# Designing a nanobody against uroporphyrin-III methyltransferase

The target is uroporphyrin-III methyltransferase, or possibly one domain of it: MFRIKRVYEPRTRSDGQRFLVERLWPRGIKKEALAQDAWIKEVAPSTQLRQWFGHRVERWEPFMQRYRHELDANQDAWKPLLEAGRHGTVTLLYSARDVEHNGALVLRDYLAARAHR

The starting nanobody, numbered sequentially rather than by an antibody scheme, is: QVQLVEYGGGSVQAGGYLRLSCVASGSKVIFNLMGWYRQAPGKERELVASILGNGNAYYADSVKGRFTISRDNAKNTVYLQMNSLKPEDTAVYYCAALDFSGFFRWYWGQGTQVTVSS

Computed backbone of the complex, before any changes:
Amino acid sequence: MFRIKRVYEPRTRSDGQRFLVERLWPRGIKKEALAQDAWIKEVAPSTQLRQWFGHRVERWEPFMQRYRHELDANQDAWKPLLEAGRHGTVTLLYSARDVEHNGALVLRDYLAARAHR
Amino acid sequence: QVQLVEYGGGSVQAGGYLRLSCVASGSKVIFNLMGWYRQAPGKERELVASILGNGNAYYADSVKGRFTISRDNAKNTVYLQMNSLKPEDTAVYYCAALDFSGFFRWYWGQGTQVTVSS
Repeated sequence: MFRIKRVYEPRTRSDGQRFLVERLWPRGIKKEALAQDAWIKEVAPSTQLRQWFGHRVERWEPFMQRYRHELDANQDAWKPLLEAGRHGTVTLLYSARDVEHNGALVLRDYLAARAHR
Repeated sequence: QVQLVEYGGGSVQAGGYLRLSCVASGSKVIFNLMGWYRQAPGKERELVASILGNGNAYYADSVKGRFTISRDNAKNTVYLQMNSLKPEDTAVYYCAALDFSGFFRWYWGQGTQVTVSS
């Protein structure tokens, strides 16, 4: 099962394996405090795509399409997450305030769809 | 430099058994996820089994109940016990390992042939 959680929310045992899926380290969090199992910069949206999106909700649909295309071209970055998910819950950690329009949500759905294949 | 080396491949009759092992050497990296993949001629490489450092194991449906994966973390070694072998299990078996703490990338062995004759 793939879940998302903001880095500012407390760690819980139900999180399972915890992976930071942001290109930049979250503001205000020391590295030893996040307790992630790994930081996977390469799976996050490209810097160009992230900057183009700029948290603009009107760009959400094309952002999802472009990010999925990036993921299609970067299988080596996310296939290990798919394998980890075979062993239990995987929590994708993100920093964005908008919980309905962020890259982690797209990645979660992308991985979940491929877990049945 | 990290190297994965497989051992224990060979030929057996259907119903037989084999035990594969894979030793990771050349680094002090402890791999978070280790596993076995296989590839038959003309087919895509497929997952057989994988195991976390804590012993949590996953099996492909085609081998569940017949194969057992285990690991020895002190030796950075993963094993595959293959029982009740079928001709359909004939393939090159590859060891794979994933390091969460490093570059988050797969390391692969060279493969070992398993042949099951009817």

All structures and effects here come from computed models of the interface, and none is measured by experiment.

## 1. L52->E

The starting design is the incumbent until a mutant surpasses it. Its L52, in CDR2, rests against the target's Q17 and H87. What does L52->E do?

The calculation disfavors it, and the mutant has no reliable binding pose. Glutamate could in principle hydrogen-bond with either neighbor, but it probably makes a poor replacement for leucine's nonpolar surface, since shielding a charge from water is costly.

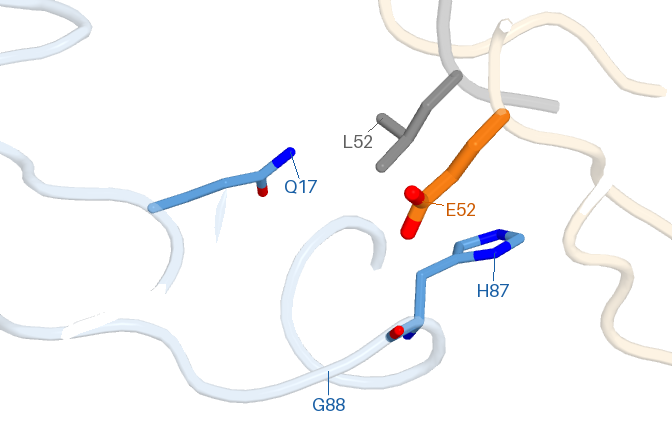
L52->E near the target's Q17, H87 and G88, with the old side chain in gray, the new one in orange and target residues in blue. These views use one predicted model apiece and draw its polar contacts as dashes; a bond that most other predictions lack is treated as absent in the text.

## 2. Y58->R

The binder's Y58, also in CDR2, hydrogen-bonds to the target's R86 and lies against both R86 and H87. How does Y58->R compare?

This mutant is inferior by the score, and its position on the target is uncertain. The likely cost is the loss of a flat ring that suits arginine and histidine neighbors. A positive charge beside R86 may add repulsion.

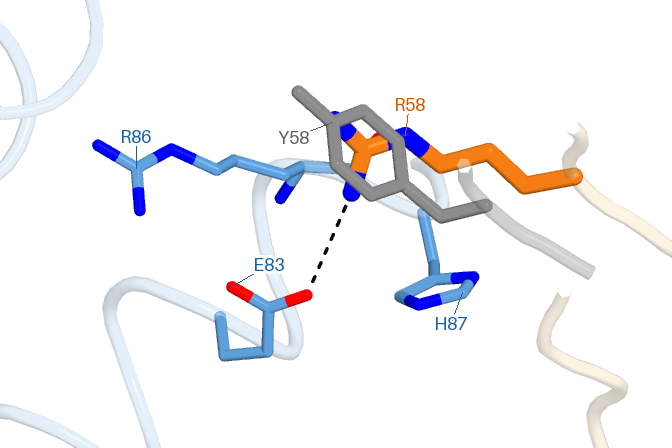
Y58->R with the target's E83, R86 and H87.

## 3. S50->L

S50 in the binder's CDR2 forms a hydrogen bond with the target's H87. What follows from S50->L?

The mutant is strongly disfavored by the calculation, which finds no dependable pose. Leucine has no hydroxyl to offer the histidine, and its bulk probably crowds a spot that serine fits closely.

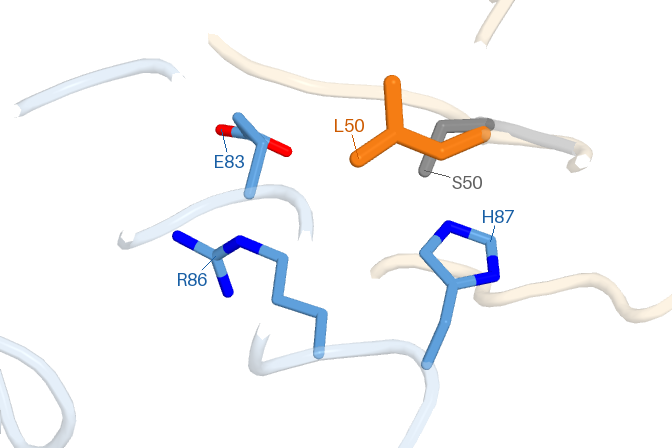
S50->L, laid onto the incumbent's pose, with the target's E83, R86 and H87.

## 4. L98->F

In CDR3, the binder's L98 sits against P80 on a target helix. How does L98->F fare?

By the score, it is inferior to the incumbent. No pose is certain enough to show new contacts. Aromatic rings often pair well with proline, so the result suggests that this site lacks room for one.

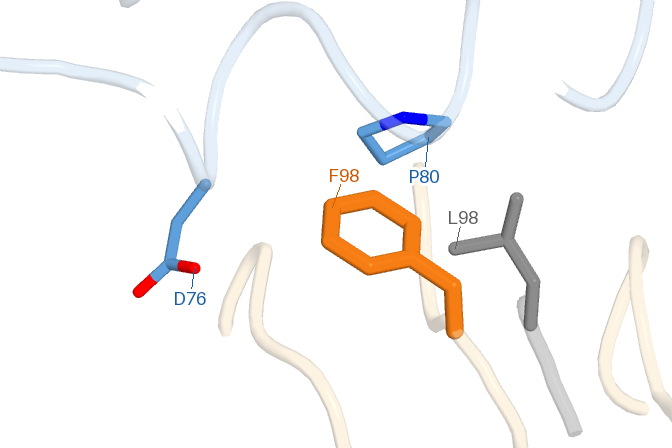
L98->F with the target's D76 and P80.

## 5. Y58->S

The ring of the binder's Y58 covers the target's R86 and H87, and the residue also hydrogen-bonds to R86. What happens with Y58->S, which keeps a hydroxyl on a much shorter side chain?

The calculation disfavors the substitution and cannot place the binder with confidence. Serine probably falls short of R86, and it has no ring to lay against either target residue.

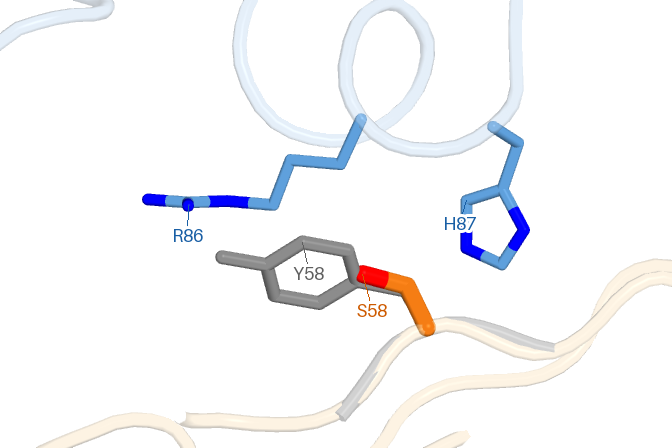
Y58->S, laid onto the incumbent's pose, with the target's R86 and H87.

## 6. I51->N

The binder's I51, in CDR2, only grazes the target's H87. Does I51->N matter?

It does: the mutant is inferior by the score and lacks a settled pose. So faint a contact does not explain the result. Asparagine may affect how CDR2 holds its shape, though that is conjecture.

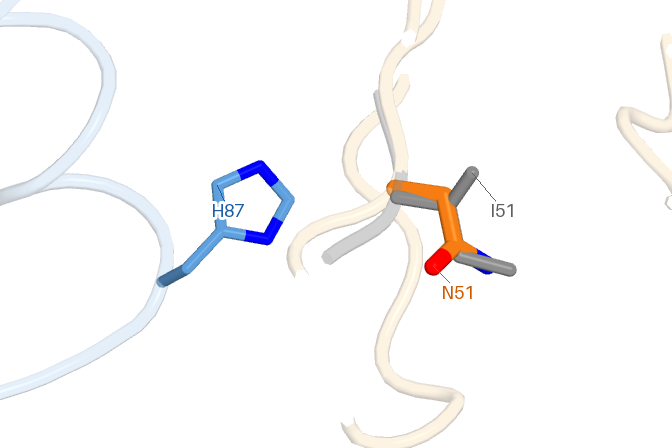
I51->N with the target's H87.

## 7. L52->Q and Y58->E

In the binder, L52 touches the target's Q17 and H87, while Y58 lies on R86 and H87 and hydrogen-bonds to R86. What comes of combining L52->Q with Y58->E?

The pair is heavily disfavored by the calculation, and no trustworthy pose emerges. Both substitutions put flexible polar groups where H87 had broad surfaces to rest on, which may be the cause. This mutant alone cannot apportion the loss.

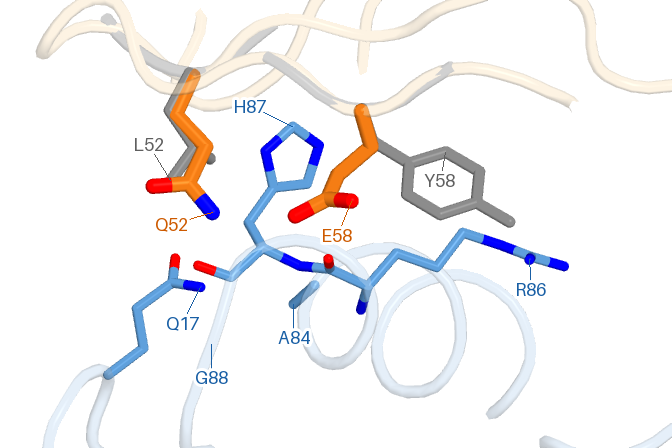
L52->Q and Y58->E, laid onto the incumbent's pose, with the target's Q17, A84, R86, H87 and G88.

## 8. Y58->E

Y58->E by itself replaces the binder's tyrosine beside the target's R86 and H87 with an acid. How does it compare with the incumbent?

It is inferior by the score, again without a reliable pose. A salt bridge to R86 is conceivable, yet positive, negative and small neutral replacements have all lost ground here, which points to the ring itself. The loss is smaller than in mutant 7, so L52->Q probably contributed there.

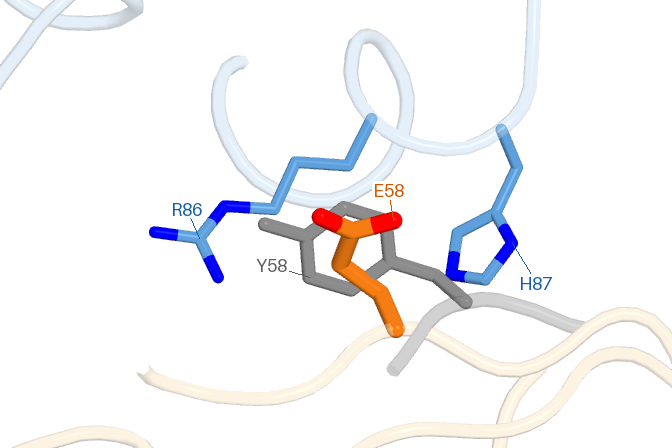
Y58->E with the target's R86 and H87.

## 9. L52->V

The binder's L52 reaches both Q17, on a target strand, and H87, on a target helix. What is the effect of L52->V, which stays nonpolar?

The calculation disfavors valine and leaves its contacts unresolved. Taken with the glutamate result, this suggests that the position needs leucine's reach as well as its nonpolar character.

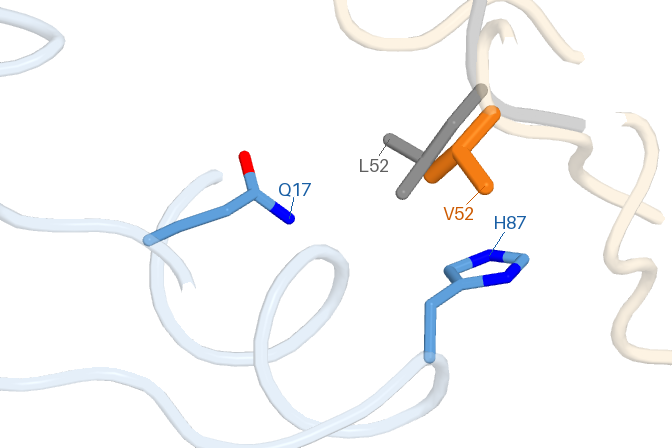
L52->V with the target's Q17 and H87.

## 10. F100->V and F104->L

The binder's F100 and F104, both in CDR3, meet the target's F19, and F104 also presses on A38, I40 and P80. How do F100->V and F104->L fare together?

The double mutant is inferior by the score, with no convincing pose. Smaller aliphatic side chains probably cover this hydrophobic patch less fully than rings do. The share belonging to each substitution is unknown.

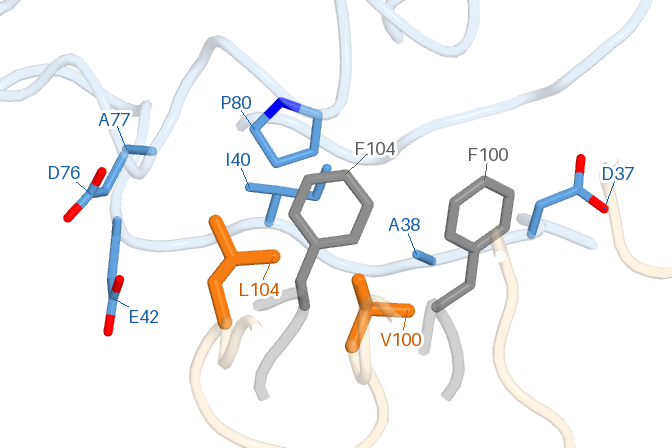
F100->V and F104->L with the target's D37, A38, I40, E42, D76, A77 and P80.

## 11. L98->G

L98->G removes the binder side chain that rests on the target's P80. How does the design respond?

The mutant is disfavored by the calculation, and its pose is in doubt. Glycine likely leaves a gap over the proline and may loosen CDR3. With phenylalanine also disfavored, the site seems to want a side chain of moderate size.

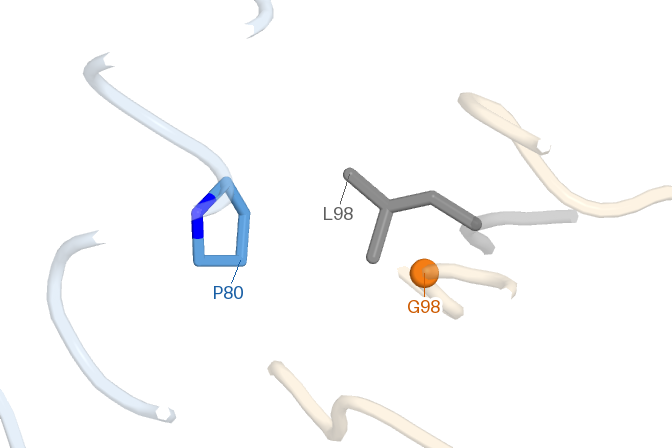
L98->G with the target's P80.

## 12. L33->I and F100->N

The binder's L33, in CDR1, contacts the target's E83 and H87, and its F100 contacts F19. What do L33->I and F100->N do in combination?

By the score, the mutant is inferior, and the model cannot settle its placement. Asparagine gives up the aromatic contact with F19, while isoleucine moves a branch closer to the backbone and may fit the target helix differently. Either could be responsible.

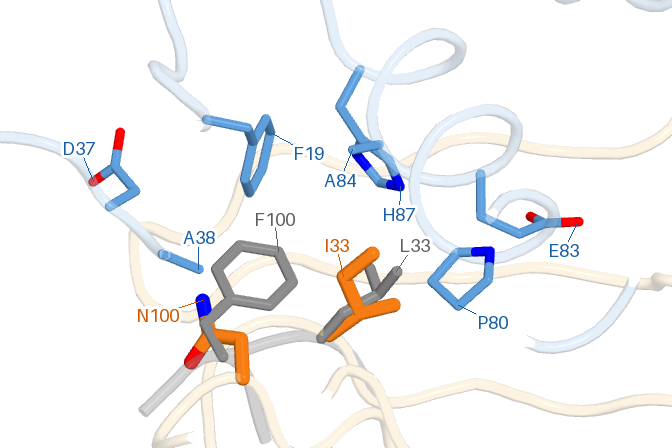
L33->I and F100->N, laid onto the incumbent's pose, with the target's F19, D37, A38, P80, E83, A84 and H87.

## 13. F100->L

The binder's F100 sits ring against ring with the target's F19. What does F100->L do on its own?

The calculation disfavors it and yields no firm pose. Leucine is still hydrophobic, so the loss suggests that the size or flat shape of phenylalanine matters. That reading also fits mutants 10 and 12, which both lack this ring.

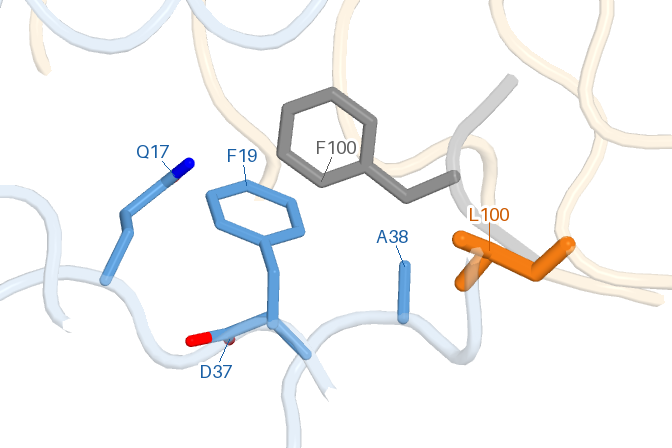
F100->L with the target's Q17, F19, D37 and A38.

## 14. N56->S and W106->F

N56 in the binder's CDR2 leans on the target's H87 and hydrogen-bonds to it, in part through backbone atoms. W106 in CDR3 lies against the target's E83. What results from N56->S together with W106->F?

This mutant is far superior by the score and becomes the incumbent, carrying both substitutions forward. S56 keeps the hydrogen bonding to H87, though it no longer leans on that residue. F106 touches P80 as well as E83, and the binder's neighboring R105 gains contact with the target's D76 and A77. The smaller ring may let CDR3 sit closer along the helix, but neither substitution is tested alone, so the credit goes to the pair.

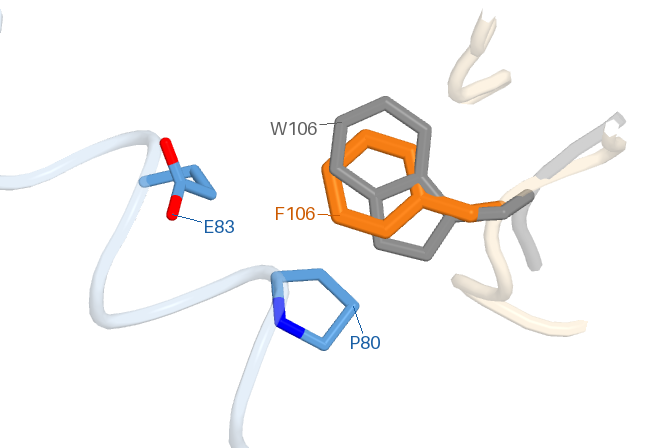
W106->F with the target's P80 and E83.

## 15. S50->Y and F100->L

In the new incumbent, S50 hydrogen-bonds to the target's H87, and F100 touches the target's F19 and D37. How does a mutant with S50->Y and F100->L compare?

The calculation disfavors it by a wide margin and gives no credible pose. F100->L alone cost less in the starting design, which hints that tyrosine adds to the damage. Like leucine before it, tyrosine is probably too large for position 50, despite its hydroxyl.

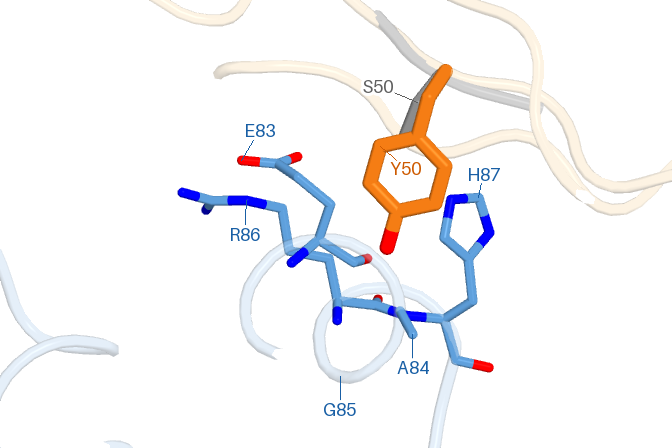
S50->Y, laid onto the incumbent's pose, with the target's E83, A84, G85, R86 and H87.

## 16. N54->T

The binder's N54 lies in CDR2 but makes no lasting contact with the target. What does N54->T change?

The mutant is about level with the incumbent by the score, and the substitution is not kept. T54 makes no lasting contact either, so exchanging one small polar residue for another probably leaves the interface undisturbed.

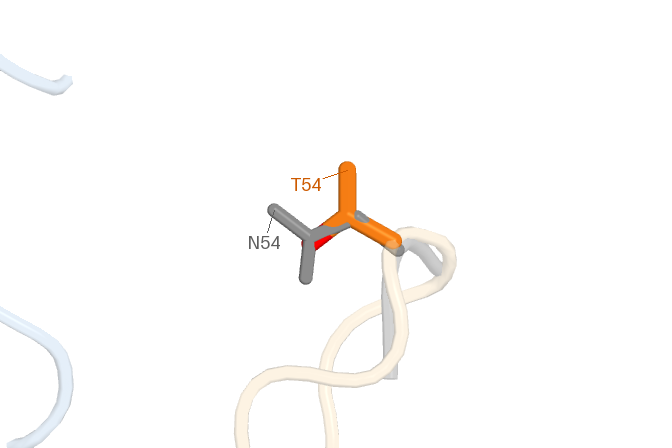
N54->T, with no target residue close enough to be drawn.

## 17. L98->V

The binder's L98 still rests on the target's P80. What is the effect of shortening it with L98->V?

The calculation favors this mutant, which takes over as the incumbent. V98 keeps the contact with P80. Elsewhere, the binder's S50 now touches the target's E83 and its F106 reaches K79, while its L33 loses contact with H87. Valine may let the helix settle closer while still covering the proline, a balance that bulky phenylalanine and bare glycine would both miss.

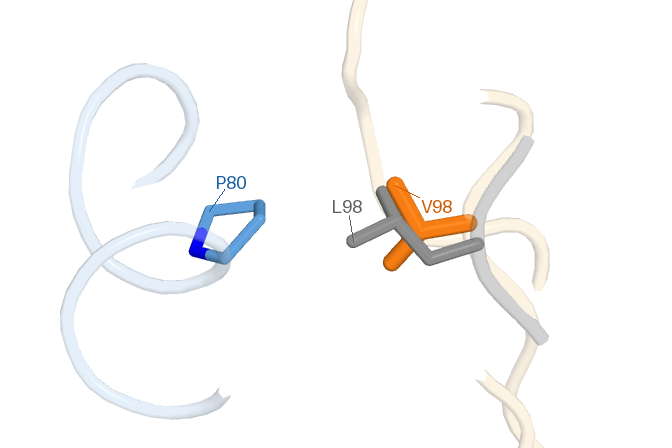
L98->V with the target's P80.

## 18. I51->K

I51 of the binder remains at the fringe of the target's H87. How does I51->K fare?

The calculation neither favors nor disfavors it appreciably, so the incumbent keeps I51. K51 also just brushes H87. The mutant gains contacts between the binder's L52 and the target's Q17 and between S56 and H87, without a net benefit. The contacts do not explain why lysine is tolerated here when asparagine was disfavored in the starting design.

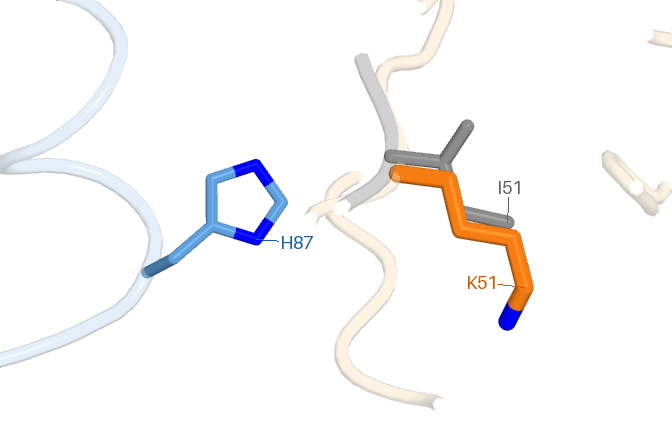
I51->K with the target's H87.

## 19. D99->N

The binder's D99, in CDR3, has no persistent contact with the target. What happens when D99->N removes its charge?

The mutant is superior by the score and becomes the incumbent. N99 has no persistent contact either, so direct interactions do not explain the gain. Losing a negative charge may help near a surface bearing the target's D37, D76 and E83, or it may alter the shape of the loop.

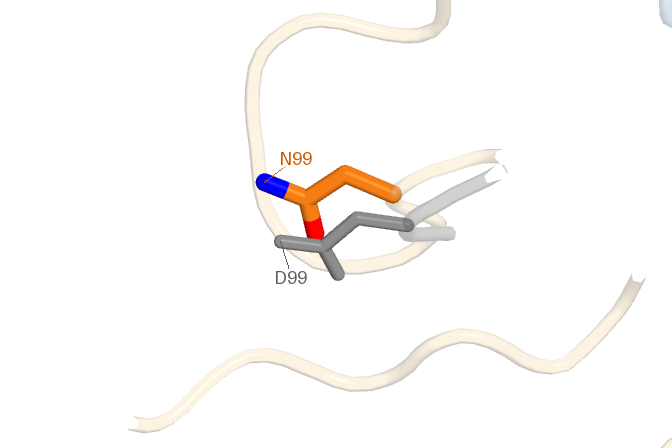
D99->N, with no target residue close enough to be drawn.

## The final design

The best design overall carries N56->S, L98->V, D99->N and W106->F. It is far superior to the start by the score, and its interface is predicted with confidence.

Its sequence is: QVQLVEYGGGSVQAGGYLRLSCVASGSKVIFNLMGWYRQAPGKERELVASILGNGSAYYADSVKGRFTISRDNAKNTVYLQMNSLKPEDTAVYYCAAVNFSGFFRFYWGQGTQVTVSS

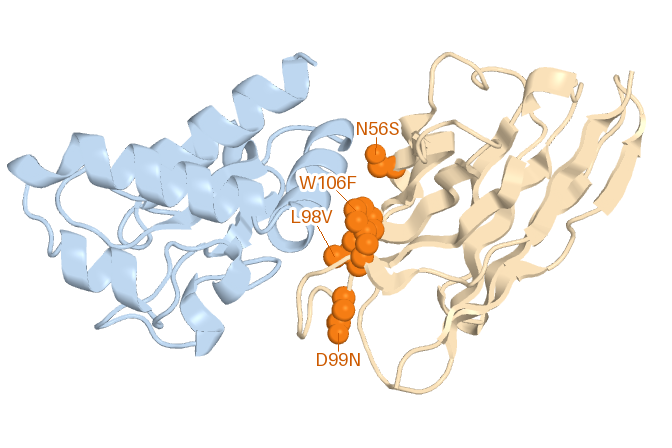
The whole final complex, with the target in pale blue, the binder in pale orange and the side chains that differ from the start as orange spheres.

## What this target wants from a binder

The modelled interface centers on the target's helical stretch from D76 to H87. Around R86 and H87, the predictions favor small hydrogen-bonding residues flanked by larger side chains. The binder's S50 bonds to E83 and H87, S56 bonds to H87, L52 spans Q17 and H87, and Y58 bonds to R86 while covering R86 and H87. The binder's L33 and its framework residues Y37 and L47 gather around E83, with Y37 supplying a hydrogen bond, although none of these is varied alone.

In CDR3, the predictions favor aromatic rings over the target's hydrophobic patch. F100 covers F19, D37 and A38, and F104 covers F19, A38, I40, P80 and L81, with the evidence clearest for F100. Along the helix, they favor a compact valine at binder position 98 against P80, and F106, introduced together with S56, against K79, P80 and E83. The binder's F103 and R105 extend the contact to E42 and D76, and neutral asparagine is preferred to aspartate at position 99.

The calculations argue against bulk at binder position 50, asparagine at 51, a shorter or polar residue at 52, and either phenylalanine or glycine at 98. They also disfavor giving up the rings at 58 and 100, even when the replacement offers a complementary charge or remains hydrophobic.